Tuning a nanobody against a Nocardia DUF7668 domain-containing protein

The target, a DUF7668 domain-containing protein from Nocardia: MKSNMPGYGQFPVKDELQRPVAGVWRPVLQSVVRALACGDYQLIGEIDSVEPISDTVAAHIRGNIDSYGATLVELPDQTWETSCTMWRGGQSWLALVDLWTAEEGRSDLCLEVDICETDVGFRFEIHMVYTP

The starting nanobody, numbered sequentially along its chain: QVQLVESGGGLVRTGGSLRLSCAASGSIFVGNNIKWYRQAPGLQREWIATIASNDIIFYASSVEGRFTGSRENEETVYLYLNNLEPEDTAVYYCEVLLLRQRPLYWGQGTQVTVSS

In silico complex, binder last:
């Protein structure tokens, strides 16, 4: 086989609907959350295509996770059933990635990521972790 | 349907100041974070500031110390642009994510042009 590729859903869509997180973005987002779960809020380990997180933003992310009081874990596949993306026009999207904790499974914590398309792929900028 | 309207842009000389406004119908700023972005021709949209619902404000390094955000009331926020430079020339947008149902709103933008 097999020429039956799952075509849609792998790449981002440019429309005004809420969409699932594009498949091509998922490995990078998994790497980001793995770093946060290990306490690397500044992404010192560097992740390709991801902008460094400034000291100020990292402090807010750490504070929000600490005050939430649960233990982040790596993203399970189930997160892609609820996480979403919204196109902003041009080459820019907002991704909202639902975070998971050891104590709860799916938590109220959400990772907010700006994603833009470049000539060679995508660039990711981490903005915040929040609760609704 | 909720609408966001940015205003206050214009032409200003290097070193000048402007106050941008973002007005919304309804109280959508309450309990939600408001972000300011800008986009210059040929460049990608750039985040510049977030006004959090708890009044903590944080800024991109390119504007920190020069730009100040504030919340006027439940329907209006401001972005004060000081010590403007030609590199600040862009269309400025405000954006709100409603956290429960996750609709994202942004306006048409307001043009800021900084001349030498």

All structures and binding effects described here are computed, and none has been measured.

Q: Suppose A52L and F58L are introduced into the binder's CDR2. What happens to binding?

A: It likely improves, and this candidate becomes the working design. A52 has no steady contact, whereas L52 reaches target H60 and M128. L58 keeps the phenylalanine's contact with H60 but gives up M128, as does binder N33. Position 52 may now cover this patch better, though neither mutation can be credited alone.

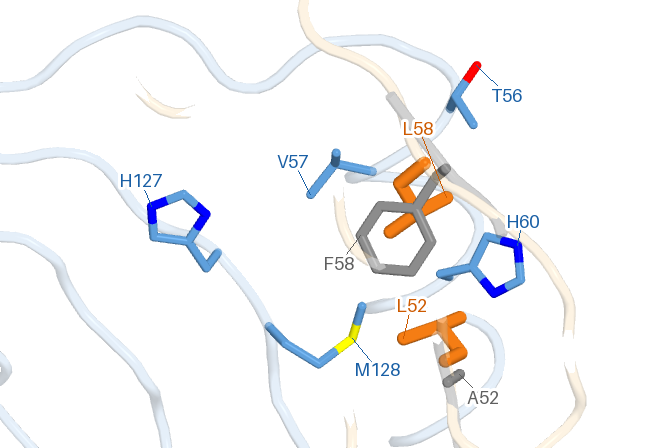
A52L and F58L near target H60 and M128, with old side chains gray, new ones orange and target residues blue. These views use one predicted model apiece and draw its polar contacts as dashes; some don't hold up in repeat predictions, and the text doesn't count them.

Q: K35E in CDR1: keep or toss?

A: Toss; predicted binding is far worse. K35 forms salt bridges with target E112 and D114, despite lying near positive R88. With glutamate, no reliable bound arrangement emerges, plausibly because attraction to those acids turns into repulsion.

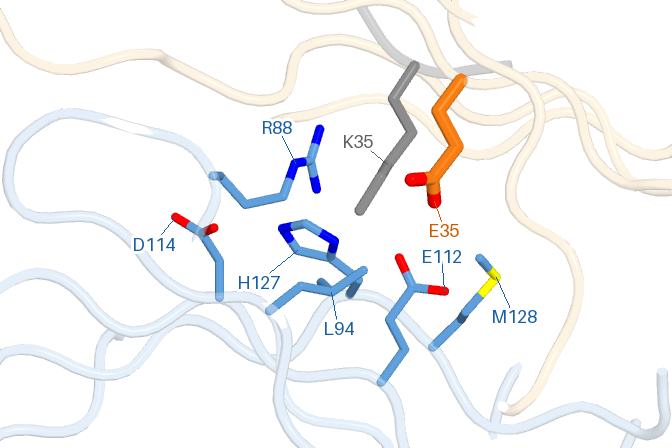
K35E near target R88, E112 and D114.

Q: Evaluate I56V in CDR2: better binder, worse binder, or equivalent?

A: About equivalent, by prediction, so I56 stays. Isoleucine rests against target H60, while the shorter valine has no steady partner. That contact apparently contributes little.

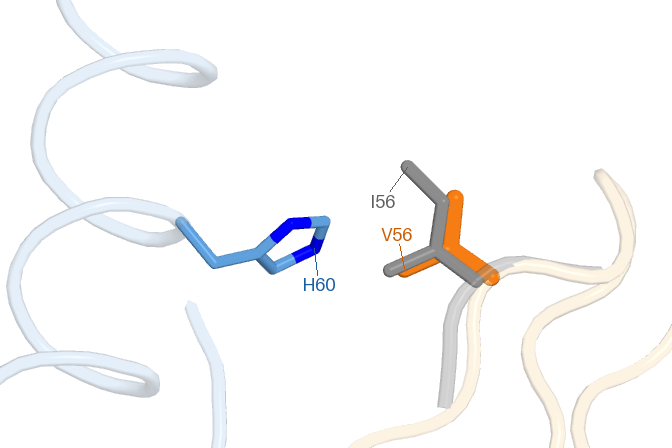
I56V beside target H60.

Q: Would a candidate with L52A in CDR2 and L99I in CDR3 be preferred over the working design?

A: No, the working design is predicted to bind far better. A52 loses target H60 and only grazes M128. I99 still meets target Y130 and P132, and binder K35 gains a hydrogen bond to target H127. Lost packing at 52 is a plausible cause, but isoleucine's different branching could also matter.

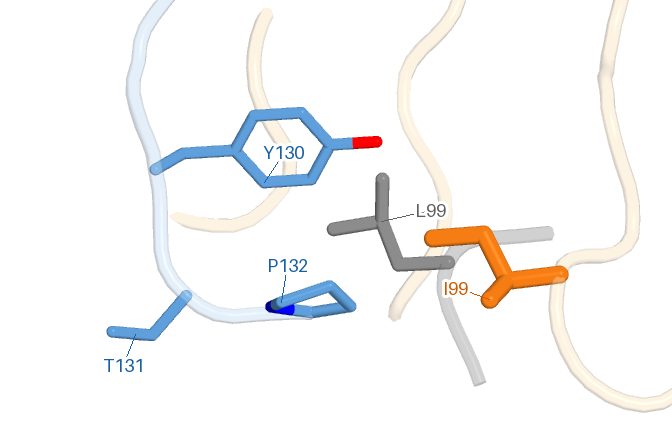
L99I near target Y130, T131 and P132.

Q: Should E95Y in CDR3 go into an affinity-maturation round?

A: No; it is expected to undermine binding severely. E95 lies against target R88 and forms a salt bridge with it. Tyrosine is bulkier and uncharged, which may explain why this candidate cannot be placed on the target with confidence.

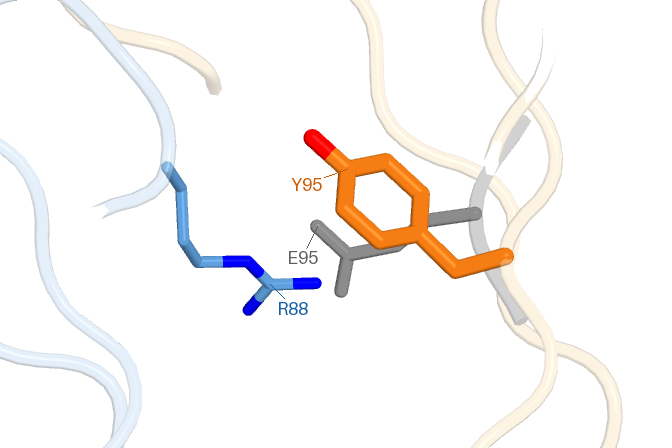
E95Y beside target R88.

Q: What is the expected outcome of L58F in CDR2 together with E95Q in CDR3?

A: Probably greatly diminished binding. L58 touches target H60 and E95 pairs with target R88, but the candidate has no dependable binding geometry. The starting design accommodates F58, so suspicion falls on glutamine's missing charge, although this pair does not isolate it.

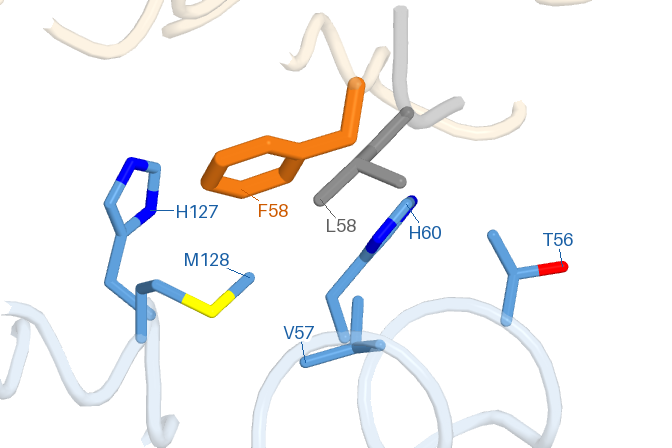
L58F near target H60, H127 and M128.

Q: Suppose the binder takes K35N in CDR1 and L99F in CDR3. What happens?

A: Binding probably weakens sharply, and the modelled complex is too uncertain to show new contacts. Neutral asparagine cannot reproduce the salt bridges to target E112 and D114, while phenylalanine adds bulk where leucine meets target Y130 and P132. Either could contribute.

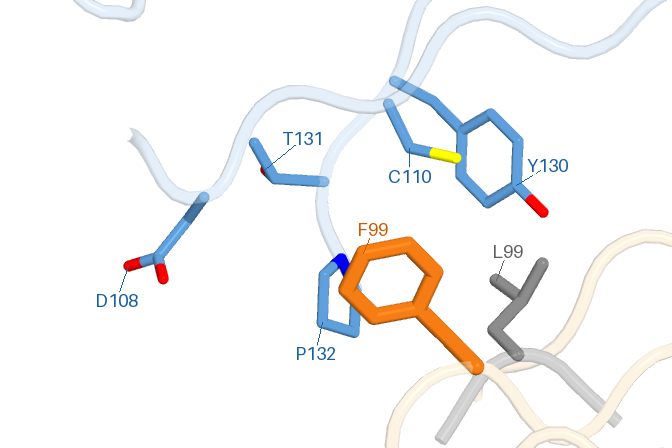
L99F near target C110, Y130 and P132.

Q: L99F alone: keep or toss?

A: Toss; predicted binding worsens. The ring still contacts target Y130 and P132, but binder Q44 loses its hydrogen bond to the backbone of target E117, and binder L104 trades target M86 for R88. The larger side chain may shift the interface. This milder loss suggests that K35N adds to the damage in the preceding pair.

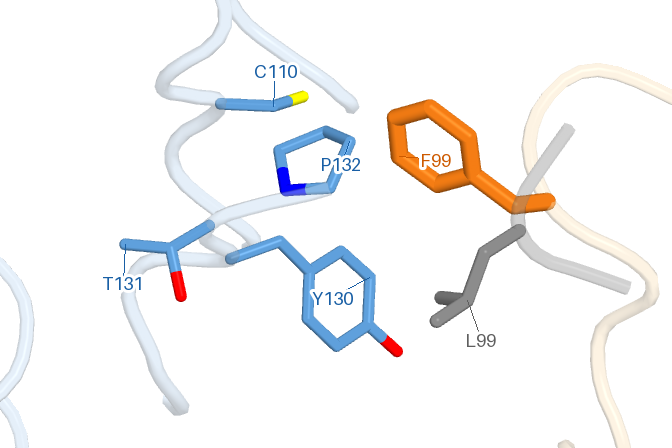
L99F with target C110, Y130, T131 and P132.

Q: Evaluate L58H in CDR2: better, worse, or equivalent?

A: A far worse binder, by prediction. Leucine sits against target H60, while the histidine candidate finds no convincing placement. A polar ring may suit this spot less well than hydrophobic leucine or phenylalanine.

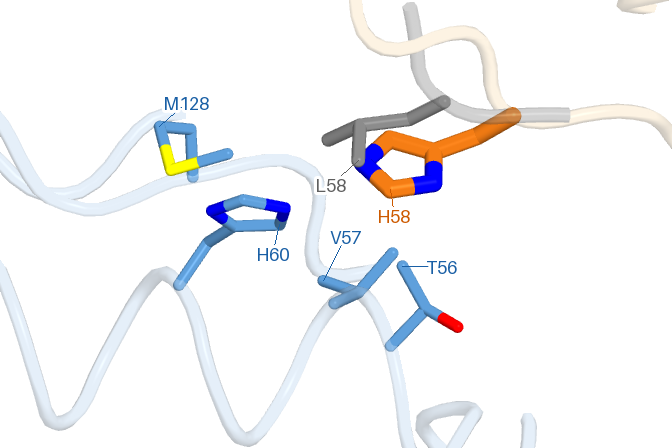
L58H near target T56, V57, H60 and M128.

Q: Would E95K in CDR3 be preferred over the working design?

A: No, computed binding is far weaker, with no trustworthy complex. Lysine puts a positive charge where glutamate pairs with positive target R88. Tyrosine, glutamine and lysine all remove the acid, which points to that salt bridge as an anchor.

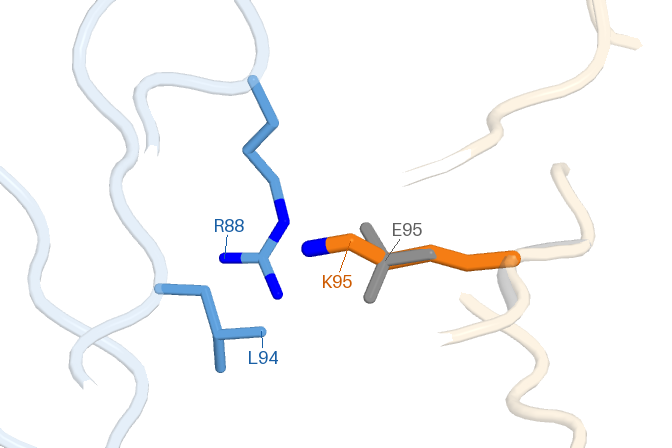
E95K laid onto the working design's pose, near target R88 and L94.

Q: Should S53R in CDR2 go into an affinity-maturation round?

A: Yes; it is predicted to boost binding and joins the working design. Serine makes no steady contact, but arginine hydrogen-bonds to the backbone of target T131. Its length probably brings a donor within reach.

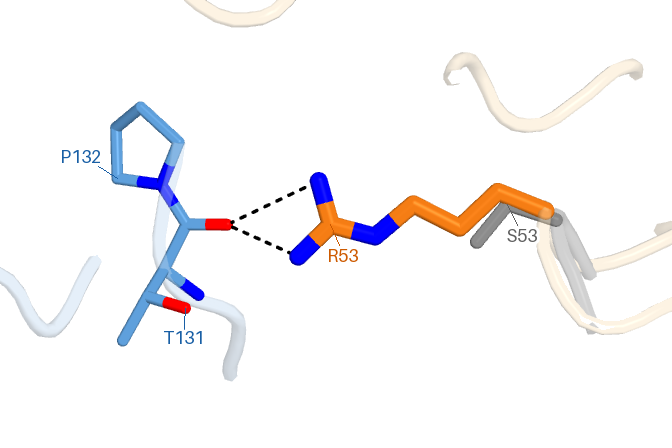
S53R near target T131 and P132.

Q: What is the expected outcome of K35T in CDR1?

A: Probably much weaker binding, so K35 stays. Short, neutral threonine cannot replace the salt bridge to target E112, and the candidate's position on the target is uncertain. Losing the lysine seems costly even without reversing its charge.

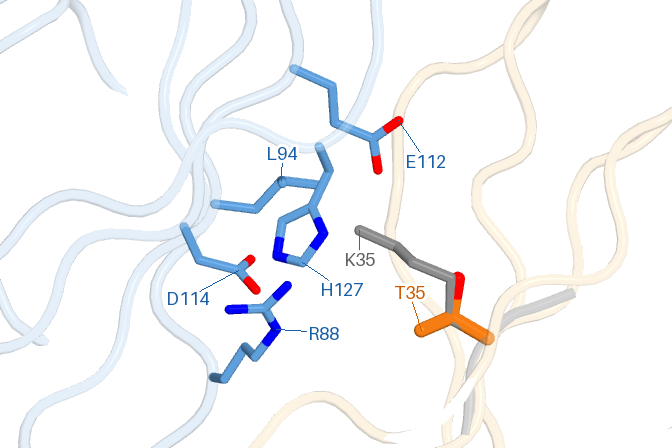
K35T laid onto the working design's pose, near target R88, E112 and D114.

Q: Suppose L99F is introduced now that the binder carries R53. What happens?

A: Binding probably weakens greatly, so L99 stays. Phenylalanine again keeps the contacts with target Y130 and P132, but binder R102 loses its hydrogen bond to the backbone of target T82. As before, the ring may fit only at a cost elsewhere.

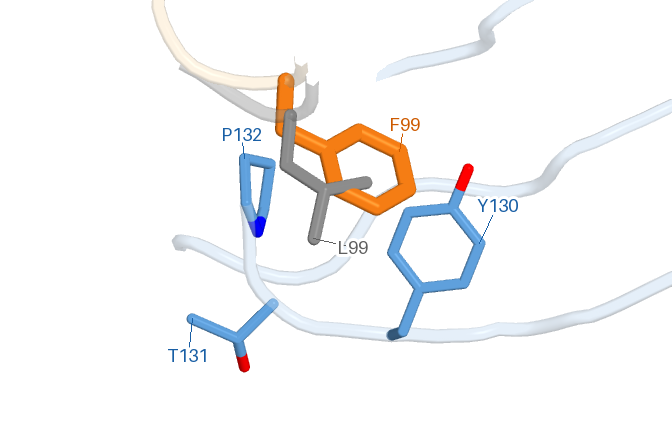
L99F beside target Y130, T131 and P132.

Q: P103V in CDR3: keep or toss?

A: Keep; predicted binding improves greatly, making this the working design. Proline only brushes target Q18, and valine has no steady contact. Elsewhere, binder R53, L97 and L99 gain contacts with target Y130, E112 and L96 respectively, while binder L104 loses target M86. Removing proline's backbone constraint may let the loop settle more snugly.

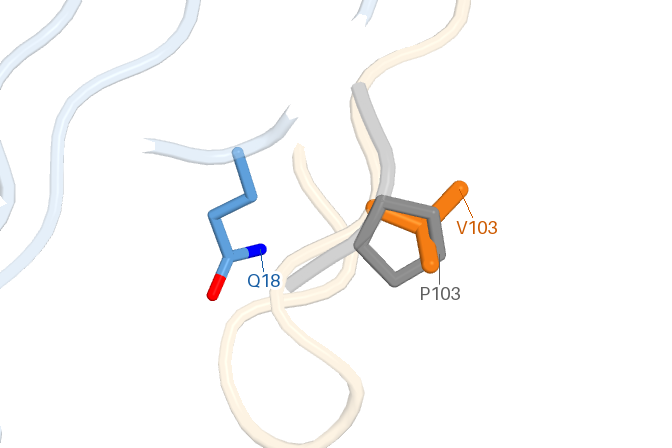
P103V near target Q18.

Q: Evaluate R100I in CDR3: better, worse, or equivalent?

A: Roughly equivalent in predicted binding, so R100 stays. Both side chains lean on target P132, suggesting that this contact needs no charge.

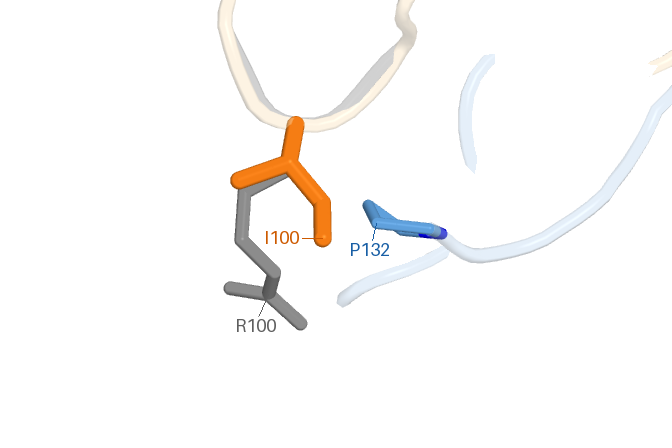
R100I beside target P132.

Q: Would R53K in CDR2 be preferred over the working design?

A: No; they are expected to bind about equally, and R53 stays. Lysine loses the contact with target Y130 but preserves the hydrogen bond to the T131 backbone. A long donor appears sufficient.

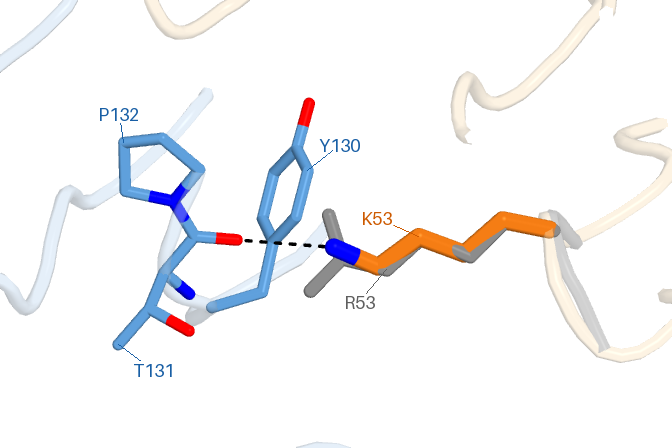
R53K near target Y130, T131 and P132.

Q: Should I56N in CDR2 go into an affinity-maturation round?

A: It is optional; predicted binding hardly changes, and I56 stays. Asparagine lets go of target H60, and binder L97 loses target E112. Like valine, it suggests that position 56 is tolerant.

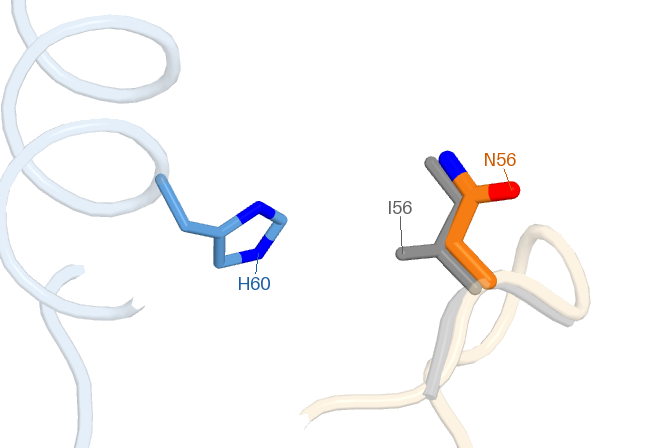
I56N beside target H60.

Q: What is the expected outcome of L99N with L104F, both in CDR3?

A: Probably greatly diminished binding, so neither is kept. L99 nestles among target L96, C110, Y130, T131 and P132. Asparagine retains only Y130 and P132, adding a hydrogen bond to Y130. Binder F104 keeps target L94 and adds M86 and R88. Binder R53 gains a hydrogen bond to target T131 but loses Y130, and binder L97 loses target E112. The gains may not repay the lost hydrophobic fit at 99, though F104 could share the blame.

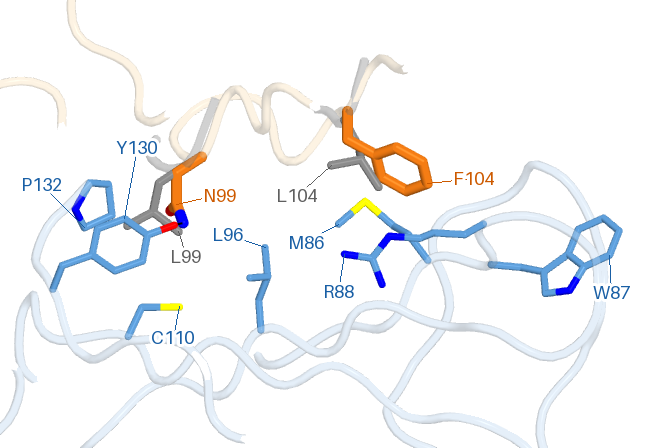
L99N and L104F near target M86, R88, L96, Y130 and P132.

The best design overall carries A52L, S53R, F58L and P103V, and is predicted to bind far better than the start: QVQLVESGGGLVRTGGSLRLSCAASGSIFVGNNIKWYRQAPGLQREWIATILRNDIILYASSVEGRFTGSRENEETVYLYLNNLEPEDTAVYYCEVLLLRQRVLYWGQGTQVTVSS

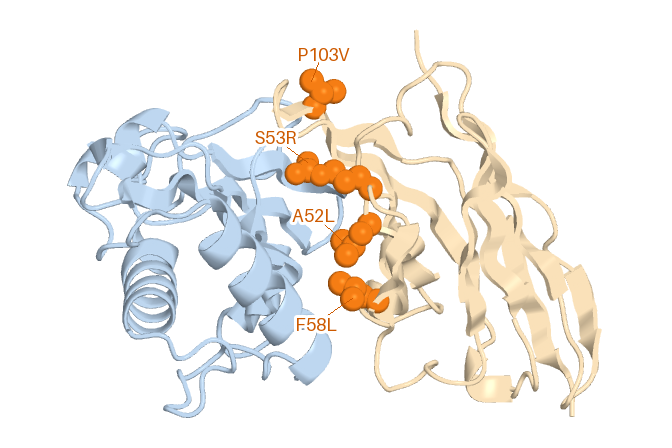
The final complex, with the target pale blue, the binder pale orange and the side chains that differ from the start as orange spheres.

The predictions favor a binder that matches the charges on the target's strands, with K35 facing target E112 and E95 facing target R88. They favor leucine at binder position 99, against target L96, Y130 and P132. In CDR2 they favor the leucine pair at 52 and 58 near target H60, and a long donor, arginine or lysine, at 53 for the target T131 backbone. Valine is preferred to proline at binder position 103, apparently through its effect on other residues.

Binder Y37 also hydrogen-bonds to target R88 and D114, and binder R102 pairs with target D98, though neither is varied here. Binder positions 56 and 100 tolerate the substitutions tried. The changes to avoid, by these predictions, are removing or reversing the charge at 35 or 95, histidine at 58 and phenylalanine at 99.